# Changes to a nanobody against the RPRD1A CID domain

The target is the CID domain of human Regulation of nuclear pre-mRNA domain-containing protein 1A (RPRD1A): SAFSEAALEKKLSELSNSQQSVQTLSLWLIHHRKHSRPIVTVWERELRKAKPNRKLTFLYLANDVIQNSKRKGPEFTKDFAPVIVEAFKHVSSETDESCKKHLGRVLSIWEERSVYENDVLEQLKQALYGDK

The starting nanobody (VHH) is: QVQLVESGGGLVQAGGSLRLSCAASGLISSIQNTAWFRRAPGKEREFVAAIWWDSGKTYYADSVKGRFTISRDHAKNTVSLQMNSLRPEDTAVYYCAATDFLRTYELSSVKDYDYWGQGTRVTVSA

In silico complex, binder last:
């Protein structure tokens, strides 16, 4: 189907904390990877509006998109980079210690797989663990 | 927090069948994936089968494909492992495991799972 920001906004409102929901939206986003800039913009805006108990799921979606799109091209890795540190900080501050555990696990995976360079990884660790 | 309790283990002759059950309690809504692992005497835990809680999609170790079936009863919050055509090599302590970490790909390593039961013993005699 055609990409539009309104379509993405609706799909994000329906996103749930399940493997199937995250995978389905991730595949649709990767199909539309030429629109990565507006995708990331809408994702960030809707993340900030989402209820606290949904925010971790937005980061799971970002994780899935970033990792599974690498075979197709660099668009999502590149376009998430300028917003991802603040997104981690935002979600970490809005949620509980269980959320921080899961975000730490995402960071461990990104470090293991060299998803981002060390400077971004260090900023993510500081955003997650450094403000106590 | 999630607690897991296995049941259904026992002694069975080769070629027989056994059904294991894993009852989940606590923060059940957080569970993303549940699996069975097993440990034969003197061996490390090995993956057997897993199921995604929401979708019901399943995956299996090659050694049990076609003989074992994992399933979930949504109403009872239980995960079951139906074991058919049992062989002496299936003798092990079977462990139920679960994780609340969301990934879209298969989780078959011990380190992928956060919550573990105490295990139930299965002995398959010749």
């Amino acid at each position: 189907s055609a990409f539009s920001e309104a379509a993405l906004e609706k799909k994000l409102s329906e996103l749930s904390n399940s493997q199937q929901s995250v995978q389905t939206l991730s595949l649709w986003l990767i199909h539309h990877r030429k629109h990565s800039r507006p995708i990331v913009t809408v994702w960030e805006r809707e993340l900030r509006k989402a209820k606290p108990n949904r925010k971790l799921t937005f980061l799971y979606l970002a994780n899935d998109v970033i990792q599974n799109s690498k075979r197709k091209g660099p668009e999502f890795t590149k376009d998430f980079a300028p917003v991802i540190v603040e997104a981690f900080k935002h979600v970490s501050s809005e949620t509980d210690e269980s959320c921080k555990k899961h975000l730490g696990r995402v960071l461990s995976i990104w470090e293991e797989r060299s998803v981002y360079e060390n400077d971004v990884l260090e900023q993510l660790k500081q955003a997650l663990y450094g403000d106590k | 927090q999630v607690q897991l309790v296995e049941s259904g283990g026992g002694l069975v002759q080769a070629g027989g069948s056994l059904r294991l059950s894993c009852a989940a309690s606590g923060l059940i809504s957080s569970i993303q994936n549940t699996a069975w692992f097993r440990r034969a005497p003197g061996k490390e835990r090995e993956f057997v089968a897993a199921i995604w809680w929401d979708s019901g999609k399943t995956y299996y170790a090659d050694s049990v494909k076609g003989r074992f079936t994992i399933s979930r009863d949504h109403a009872k919050n239980t995960v079951s492992l139906q074991m058919n055509s049992l062989r002496p090599e299936d003798t092990a302590v079977y462990y139920c495991a679960a994780t609340d970490f969301l990934r879209t790909y298969e989780l078959s390593s011990v380190k992928d799972y956060d919550y573990w039961g105490q295990g139930t013993r299965v002995t398959v005699s010749a």

The site is mostly helical. Target Asn17 and Ser18 sit in a loop leading into a helix that carries Gln19, Gln20, Val22 and Gln23. The target also presents Tyr60, Val106 and Ile109 for hydrophobic packing, along with charged Asp64, Lys101, Arg105, Glu112 and Arg113.

All structures and binding outcomes here are computed predictions, not measurements. Numbering is sequential along each chain rather than by an antibody scheme, and residues belong to the nanobody unless assigned to the target. Each mutant is compared with the parent sequence, the best design so far.

## Phe101Met

In CDR3, Phe101 rests against target Tyr60, His102, Arg105, Val106 and Ile109. With methionine here, predicted affinity is essentially unchanged. Met101 still reaches target Tyr60, Val106 and Ile109, suggesting that a flexible hydrophobic side chain can stand in for the ring.

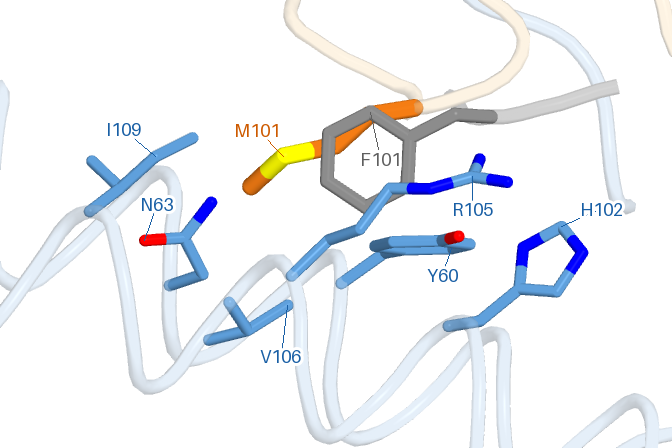
Phe101Met near target Tyr60, Val106 and Ile109, with the old side chain gray, the new one orange and target residues blue. The close-ups each come from a single predicted structure, whose polar contacts are dashed; the discussion ignores those that don't recur across predictions.

## Gln32His/Arg103Phe/Glu106Asp

Gln32 in CDR1 hydrogen-bonds to the backbone of target Asn17. In CDR3, Arg103 lies against target Ile109, and Glu106 has no stable contact. The mutant ranks about level with the parent sequence. His32 and Phe103 both bond through their backbones to target Gln19, while Asp106 grazes target Arg113. The new ring only reproduces the arginine's packing, which may explain the tie.

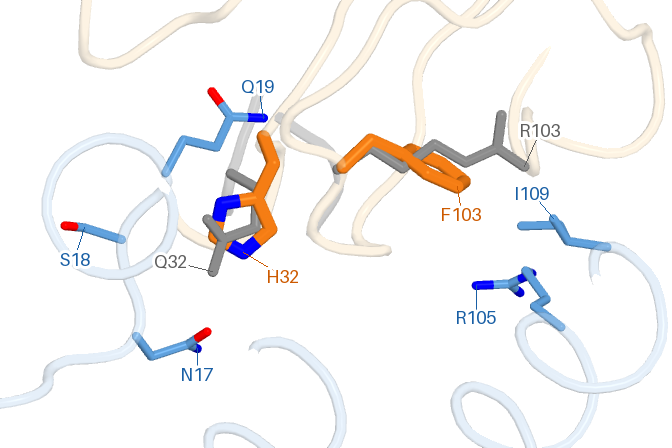
Arg103Phe and Gln32His with target Asn17, Gln19 and Ile109.

## Asp114Trp

Asp114 in CDR3 forms a salt bridge with target Arg105. Tryptophan is predicted to impair binding severely, and the nanobody cannot be placed reliably. The lost charge, the added bulk or both are probably responsible.

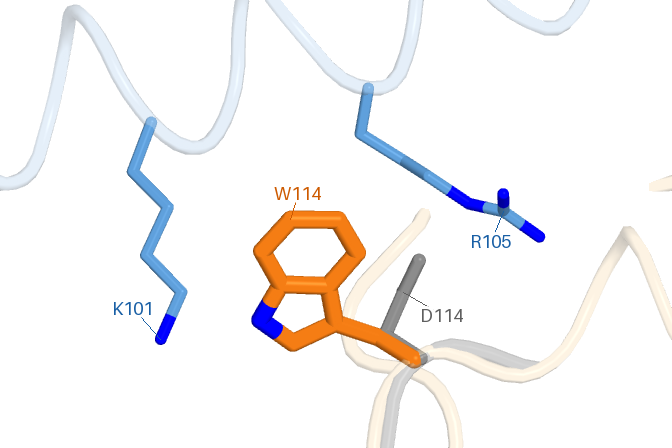
Asp114Trp near target Lys101 and Arg105, with the old binder superposed on the new pose.

## Asp54Ser/Arg103Thr/Asp112Val

Asp54 in CDR2 hydrogen-bonds to target Ser18. In CDR3, Arg103 meets target Ile109, and the Asp112 backbone bonds to target Arg105. Predicted affinity hardly moves. Ser54 now bonds to target Gln19 and the Gln20 backbone, Thr103 bonds to target Asn63, and Val112 keeps the backbone bond. The exchanged contacts seem to be of similar worth.

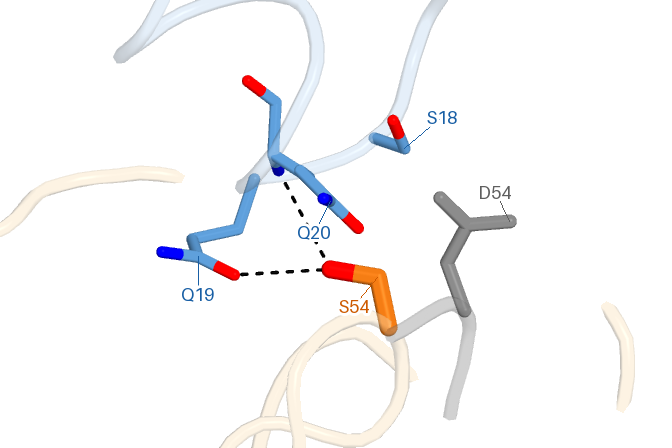
Asp54Ser with target Ser18, Gln19 and Gln20.

## Asp100Lys/Leu102Tyr/Arg103Tyr

Within CDR3, Asp100 brushes target Tyr60, Lys101 and His102; Leu102 nestles among target Asn17, Ser18, Gln19, Val22 and Tyr60; and Arg103 contacts target Ile109. This mutant probably ranks worse. Its placement is uncertain, but lysine may be repelled by target Lys101, or tyrosine may crowd the leucine's site.

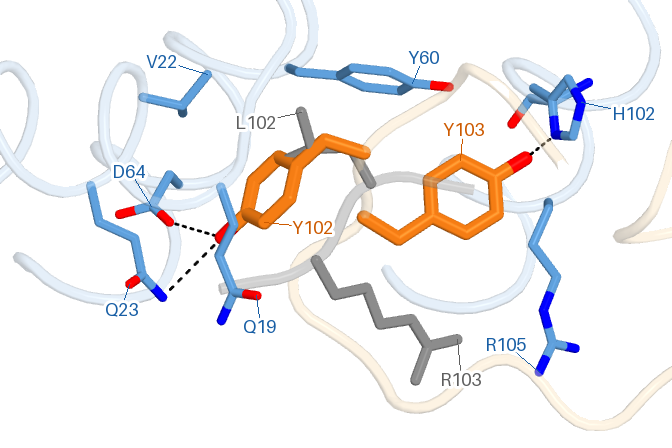
Leu102Tyr and Arg103Tyr with target Gln19, Val22 and Tyr60.

## Thr99Trp/Leu102Met

Thr99 in CDR3 only just reaches target Arg105, while Leu102 sits between the target's Asn17 loop and Tyr60. Predicted affinity decreases sharply. No dependable pose emerges, so crowding by tryptophan and loss of leucine's branched shape both remain possible causes.

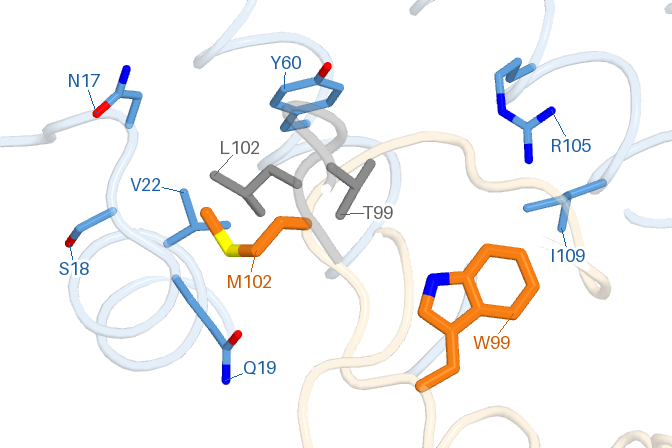
Leu102Met and Thr99Trp with target Gln19, Tyr60 and Arg105.

## Leu102Phe/Arg103Thr

The same leucine, beside target Val22 and Tyr60, becomes aromatic, and the arginine on target Ile109 becomes threonine. The ranking is much the same. Phe102 keeps the leucine's partners, so this site apparently has room for a ring. Thr103 makes no lasting contact, a loss perhaps offset by new hydrogen bonds from CDR2 to target Gln19.

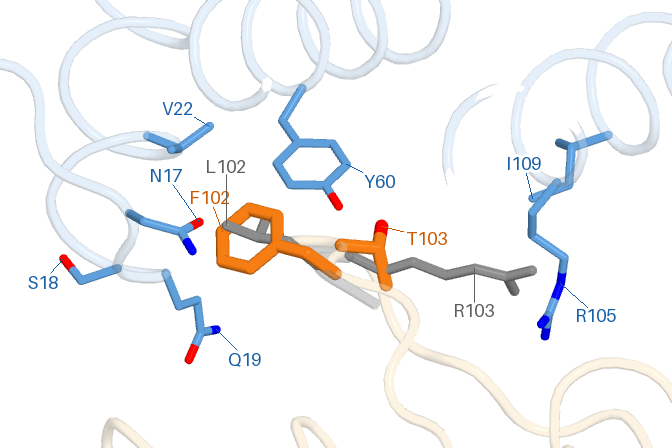
Leu102Phe and Arg103Thr with target Val22, Tyr60 and Ile109.

## Asp54Asn/Thr99Tyr/Phe101Val

Asp54 bonds to target Ser18, Thr99 skims target Arg105, and Phe101 covers the hydrophobic patch of target Tyr60, Val106 and Ile109. The mutant is expected to be a much weaker binder, with no well-defined pose. Valine may be too short for the patch. Both mutants with an aromatic residue at 99 fare badly, although neither isolates that change.

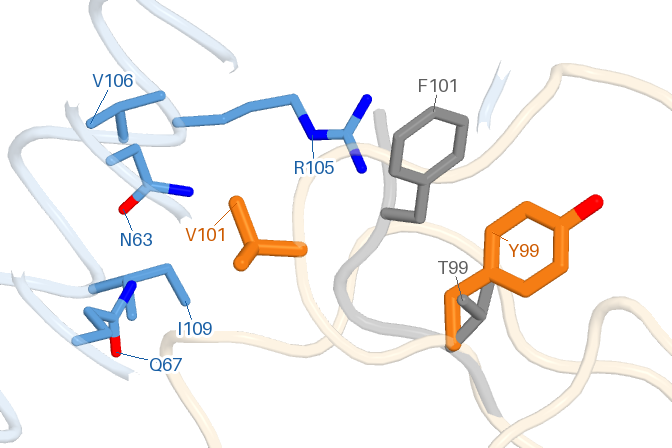
Phe101Val and Thr99Tyr near target Arg105, Val106 and Ile109, with the old binder superposed on the new pose.

## Gln32Tyr/Phe101Gln

Gln32 bonds to the target Asn17 backbone, and Phe101 lies on the hydrophobic patch. Together these changes are predicted to impair binding greatly. The pose is unresolved, but polar glutamine plausibly suits the patch less than phenylalanine or methionine does. Tyr32 could also contribute.

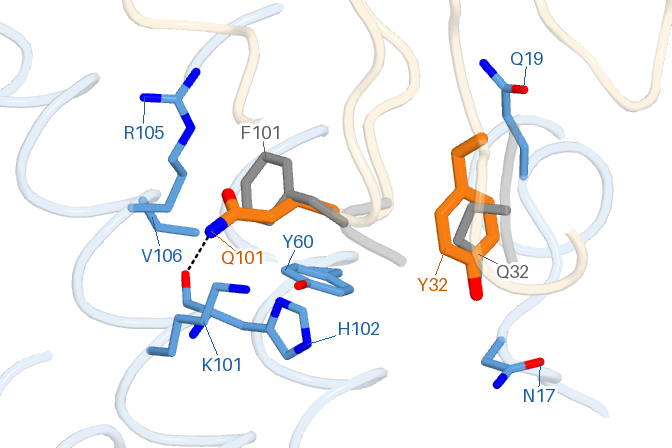
Phe101Gln and Gln32Tyr with target Asn17, Tyr60 and Val106.

## Trp52Asn/Thr104Pro/Tyr105Asp

Trp52 in CDR2 leans on target Gln19. In CDR3, Thr104 contacts target Gln19 and Gln23 and hydrogen-bonds to target Asp64, while Tyr105 grazes target Arg113. The mutant ranks worse and has no trustworthy pose. Proline removes a hydroxyl and constrains the loop, and asparagine gives up a broad ring; either could matter, but the changes cannot be separated.

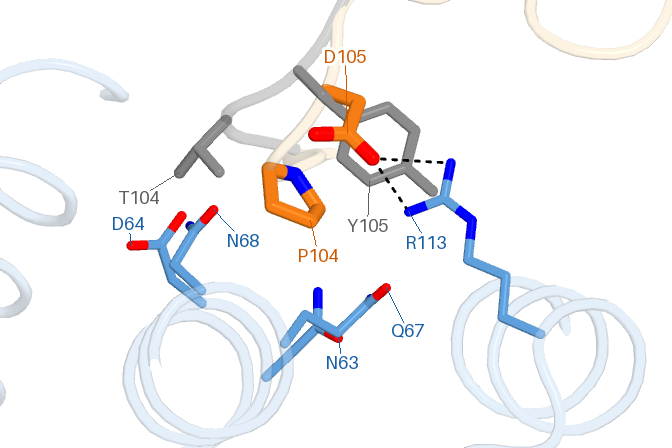
Thr104Pro and Tyr105Asp near target Asp64 and Arg113, with the old binder superposed on the new pose.

## Ile28Thr/Arg103Phe

Ile28 in CDR1 has no consistent target contact, and Arg103 rests on target Ile109. Predicted affinity increases greatly, and this mutant becomes the parent sequence.

Phe103 spreads across target Tyr60, Arg105, Val106 and Ile109, while Phe101 shifts toward target Lys101. The backbones of Leu102 and Thr104 gain hydrogen bonds to target Tyr60 and Gln19, respectively. The likely benefit is a reseated CDR3 with a nonpolar ring at 103 covering the patch. Yet Arg103Phe gives neither this packing nor a gain alongside Gln32His/Glu106Asp, so context matters, and Thr28 may help indirectly despite having no regular contact.

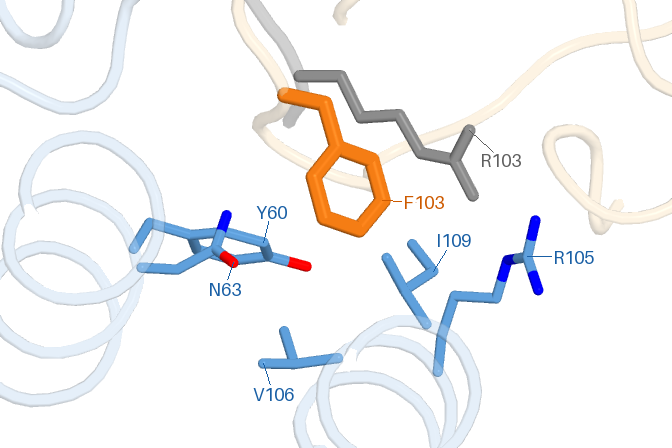
Arg103Phe with target Tyr60, Arg105, Val106 and Ile109.

## Phe101Gln/Phe103Thr

Phe101 now lies along target Lys101, His102 and Arg105, with Phe103 on the hydrophobic patch. Replacing both ranks far worse and leaves the pose uncertain. Threonine at 103 is tolerated in earlier mutants that keep Phe101, so the patch probably needs a large hydrophobic side chain from at least one of these positions.

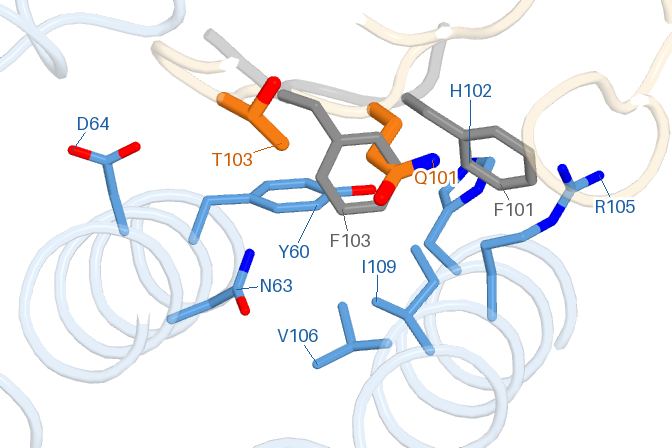
Phe103Thr and Phe101Gln with target Tyr60, His102, Val106 and Ile109.

## Gln32His/Phe101Tyr/Tyr105Asp

Gln32 bonds to the target Asn17 backbone, Phe101 contacts target Lys101, His102 and Arg105, and Tyr105 brushes target Ile109 and Arg113. The combination is predicted to improve binding slightly and is carried forward.

His32 settles against target Asn17 and Gln19, Tyr101 keeps the old ring's partners, and Asp105 forms a salt bridge with target Arg113. Asp54 also gains bonds to target Ser18 and the Gln19 backbone. Turning a glancing contact into a charge pair is a plausible benefit, though no single change can be credited.

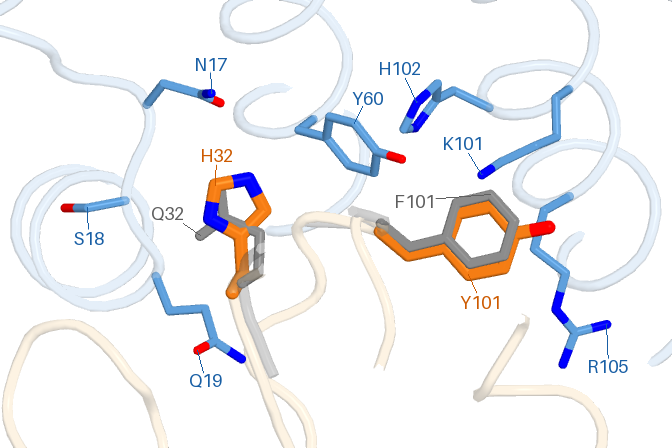
Phe101Tyr and Gln32His with target Asn17, Gln19, Lys101 and His102.

## Ser55Gly

Ser55 in CDR2 sits against target Gln20. With glycine, predicted affinity decreases steeply. Gly55 scarcely reaches that glutamine, Asp54 loses its bond to the target Gln20 backbone, and Asp100 loses a salt bridge with target Lys101. New contacts to target Gln19 apparently do not compensate. Glycine may loosen the loop as well as remove packing, altering how the whole nanobody sits.

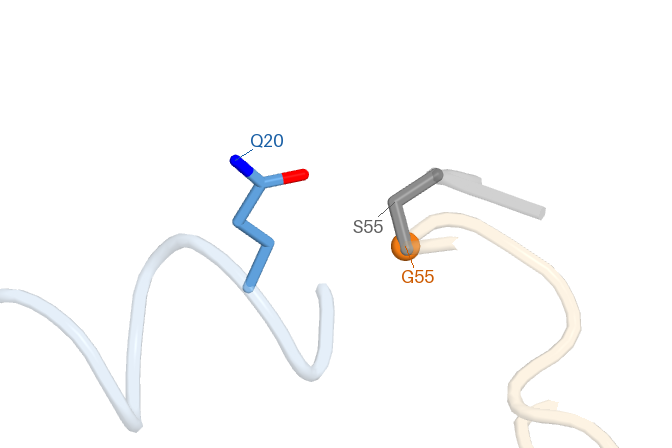
Ser55Gly beside target Gln20.

## Ser55Gly/Ser109Arg/Tyr115Asp

Ser55 contacts target Gln20; in CDR3, Ser109 has no stable partner and Tyr115 lightly touches target Lys101. This mutant ranks far worse. Arg109 pairs with target Glu112, Asp115 makes no persistent contact, and the Gly55 backbone bonds to target Gln20. Asp54, however, loses its bonds to the target backbone at Gln19 and Gln20. Given its effect alone, glycine is the likeliest cause.

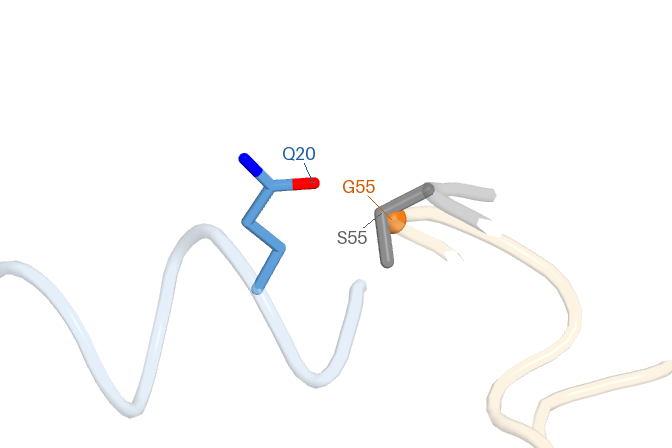
Ser55Gly in the triple mutant, beside target Gln20.

## Asn33Ser/Tyr101Phe

Asn33 in CDR1 grazes target Gln19, and Tyr101 lies along target Lys101, His102 and Arg105. The result is expected to be a far weaker binder. Ser33 keeps the marginal contact, but Phe101 returns to the hydrophobic patch and Phe103 picks up target Asn63 and Gln67. That rearrangement may be costly. Still, the previous parent sequence does well with Phe101, so a structural role for Asn33 is also possible.

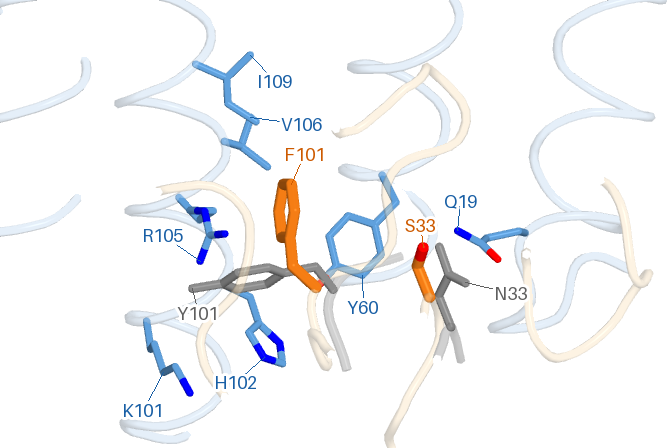
Tyr101Phe and Asn33Ser with target Gln19, Tyr60, Lys101 and Val106.

## Trp52Phe

Trp52 spans target Gln19, Gln20 and Gln23. Phenylalanine leaves predicted affinity about where it was, and tryptophan stays. The smaller ring reaches only target Gln19, to which Asn33 gains a hydrogen bond. An aromatic contact with that glutamine may be enough.

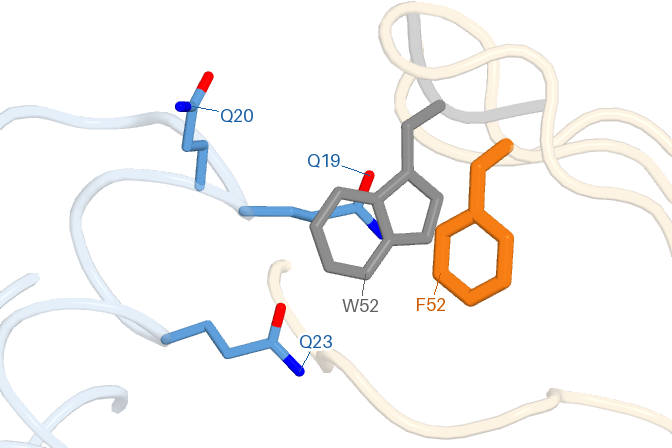
Trp52Phe with target Gln19, Gln20 and Gln23.

## Ser109Arg

Ser109, which has no regular target contact, is now changed alone. Arginine is predicted to improve binding slightly and is kept. It reaches target Glu112 to form a salt bridge, although the nearby positive charges of target Arg105 and Arg113 probably limit the gain.

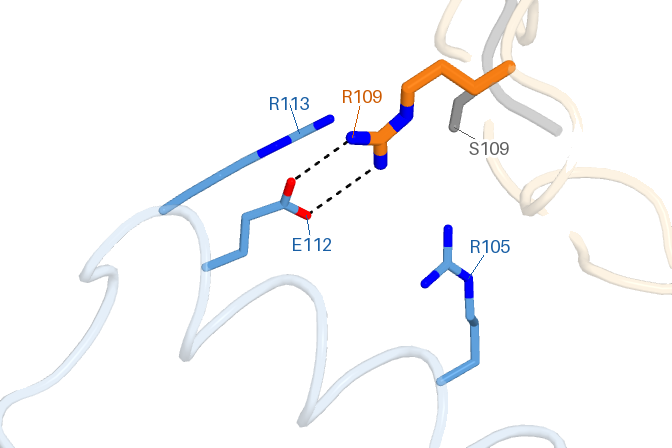
Ser109Arg with target Arg105, Glu112 and Arg113.

## Ile28Thr/Gln32His/Phe101Tyr/Arg103Phe/Tyr105Asp/Ser109Arg

The best design carries these changes, ranks far better than the start and has a confidently predicted interface. Its sequence is: QVQLVESGGGLVQAGGSLRLSCAASGLTSSIHNTAWFRRAPGKEREFVAAIWWDSGKTYYADSVKGRFTISRDHAKNTVSLQMNSLRPEDTAVYYCAATDYLFTDELSRVKDYDYWGQGTRVTVSA

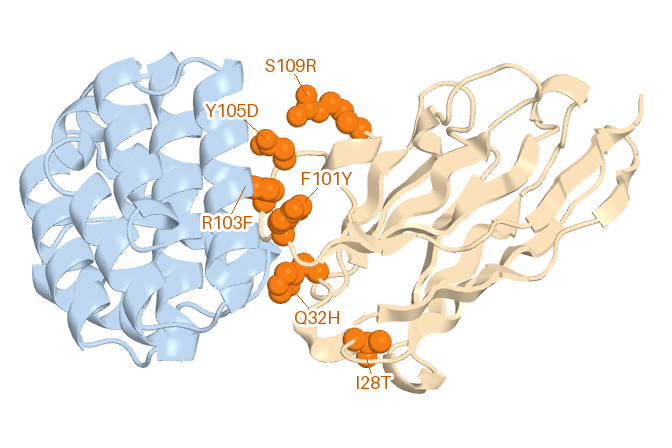
The final complex, with the target pale blue, the nanobody pale orange and side chains that differ from the start as orange spheres.

## What this target wants from a binder

The predictions favor a hydrophobic CDR3 core. Phe103 covers target Tyr60, Val106 and Ile109, Tyr101 lies along target Lys101, His102 and Arg105, and Leu102 fills the space beside target Val22, where phenylalanine is also tolerated in the starting design. Thr104 adds a hydrogen bond to target Asp64.

Against the target stretch from Asn17 to Gln23, the models favor an aromatic residue at 52, a small hydrogen-bonding residue at 54 and serine at 55, with histidine or glutamine at 32. Around the core they favor complementary charges: Asp100 and Asp114 for target Lys101, Asp112 for target Arg105, Asp105 for target Arg113, and Arg109 and Lys111 for target Glu112.

The predictions argue most directly against glycine at 55 and tryptophan at 114. On the weaker evidence of combined changes, they also discourage bulky rings at 99, valine or glutamine at 101, and leaving both 101 and 103 without a large hydrophobic side chain.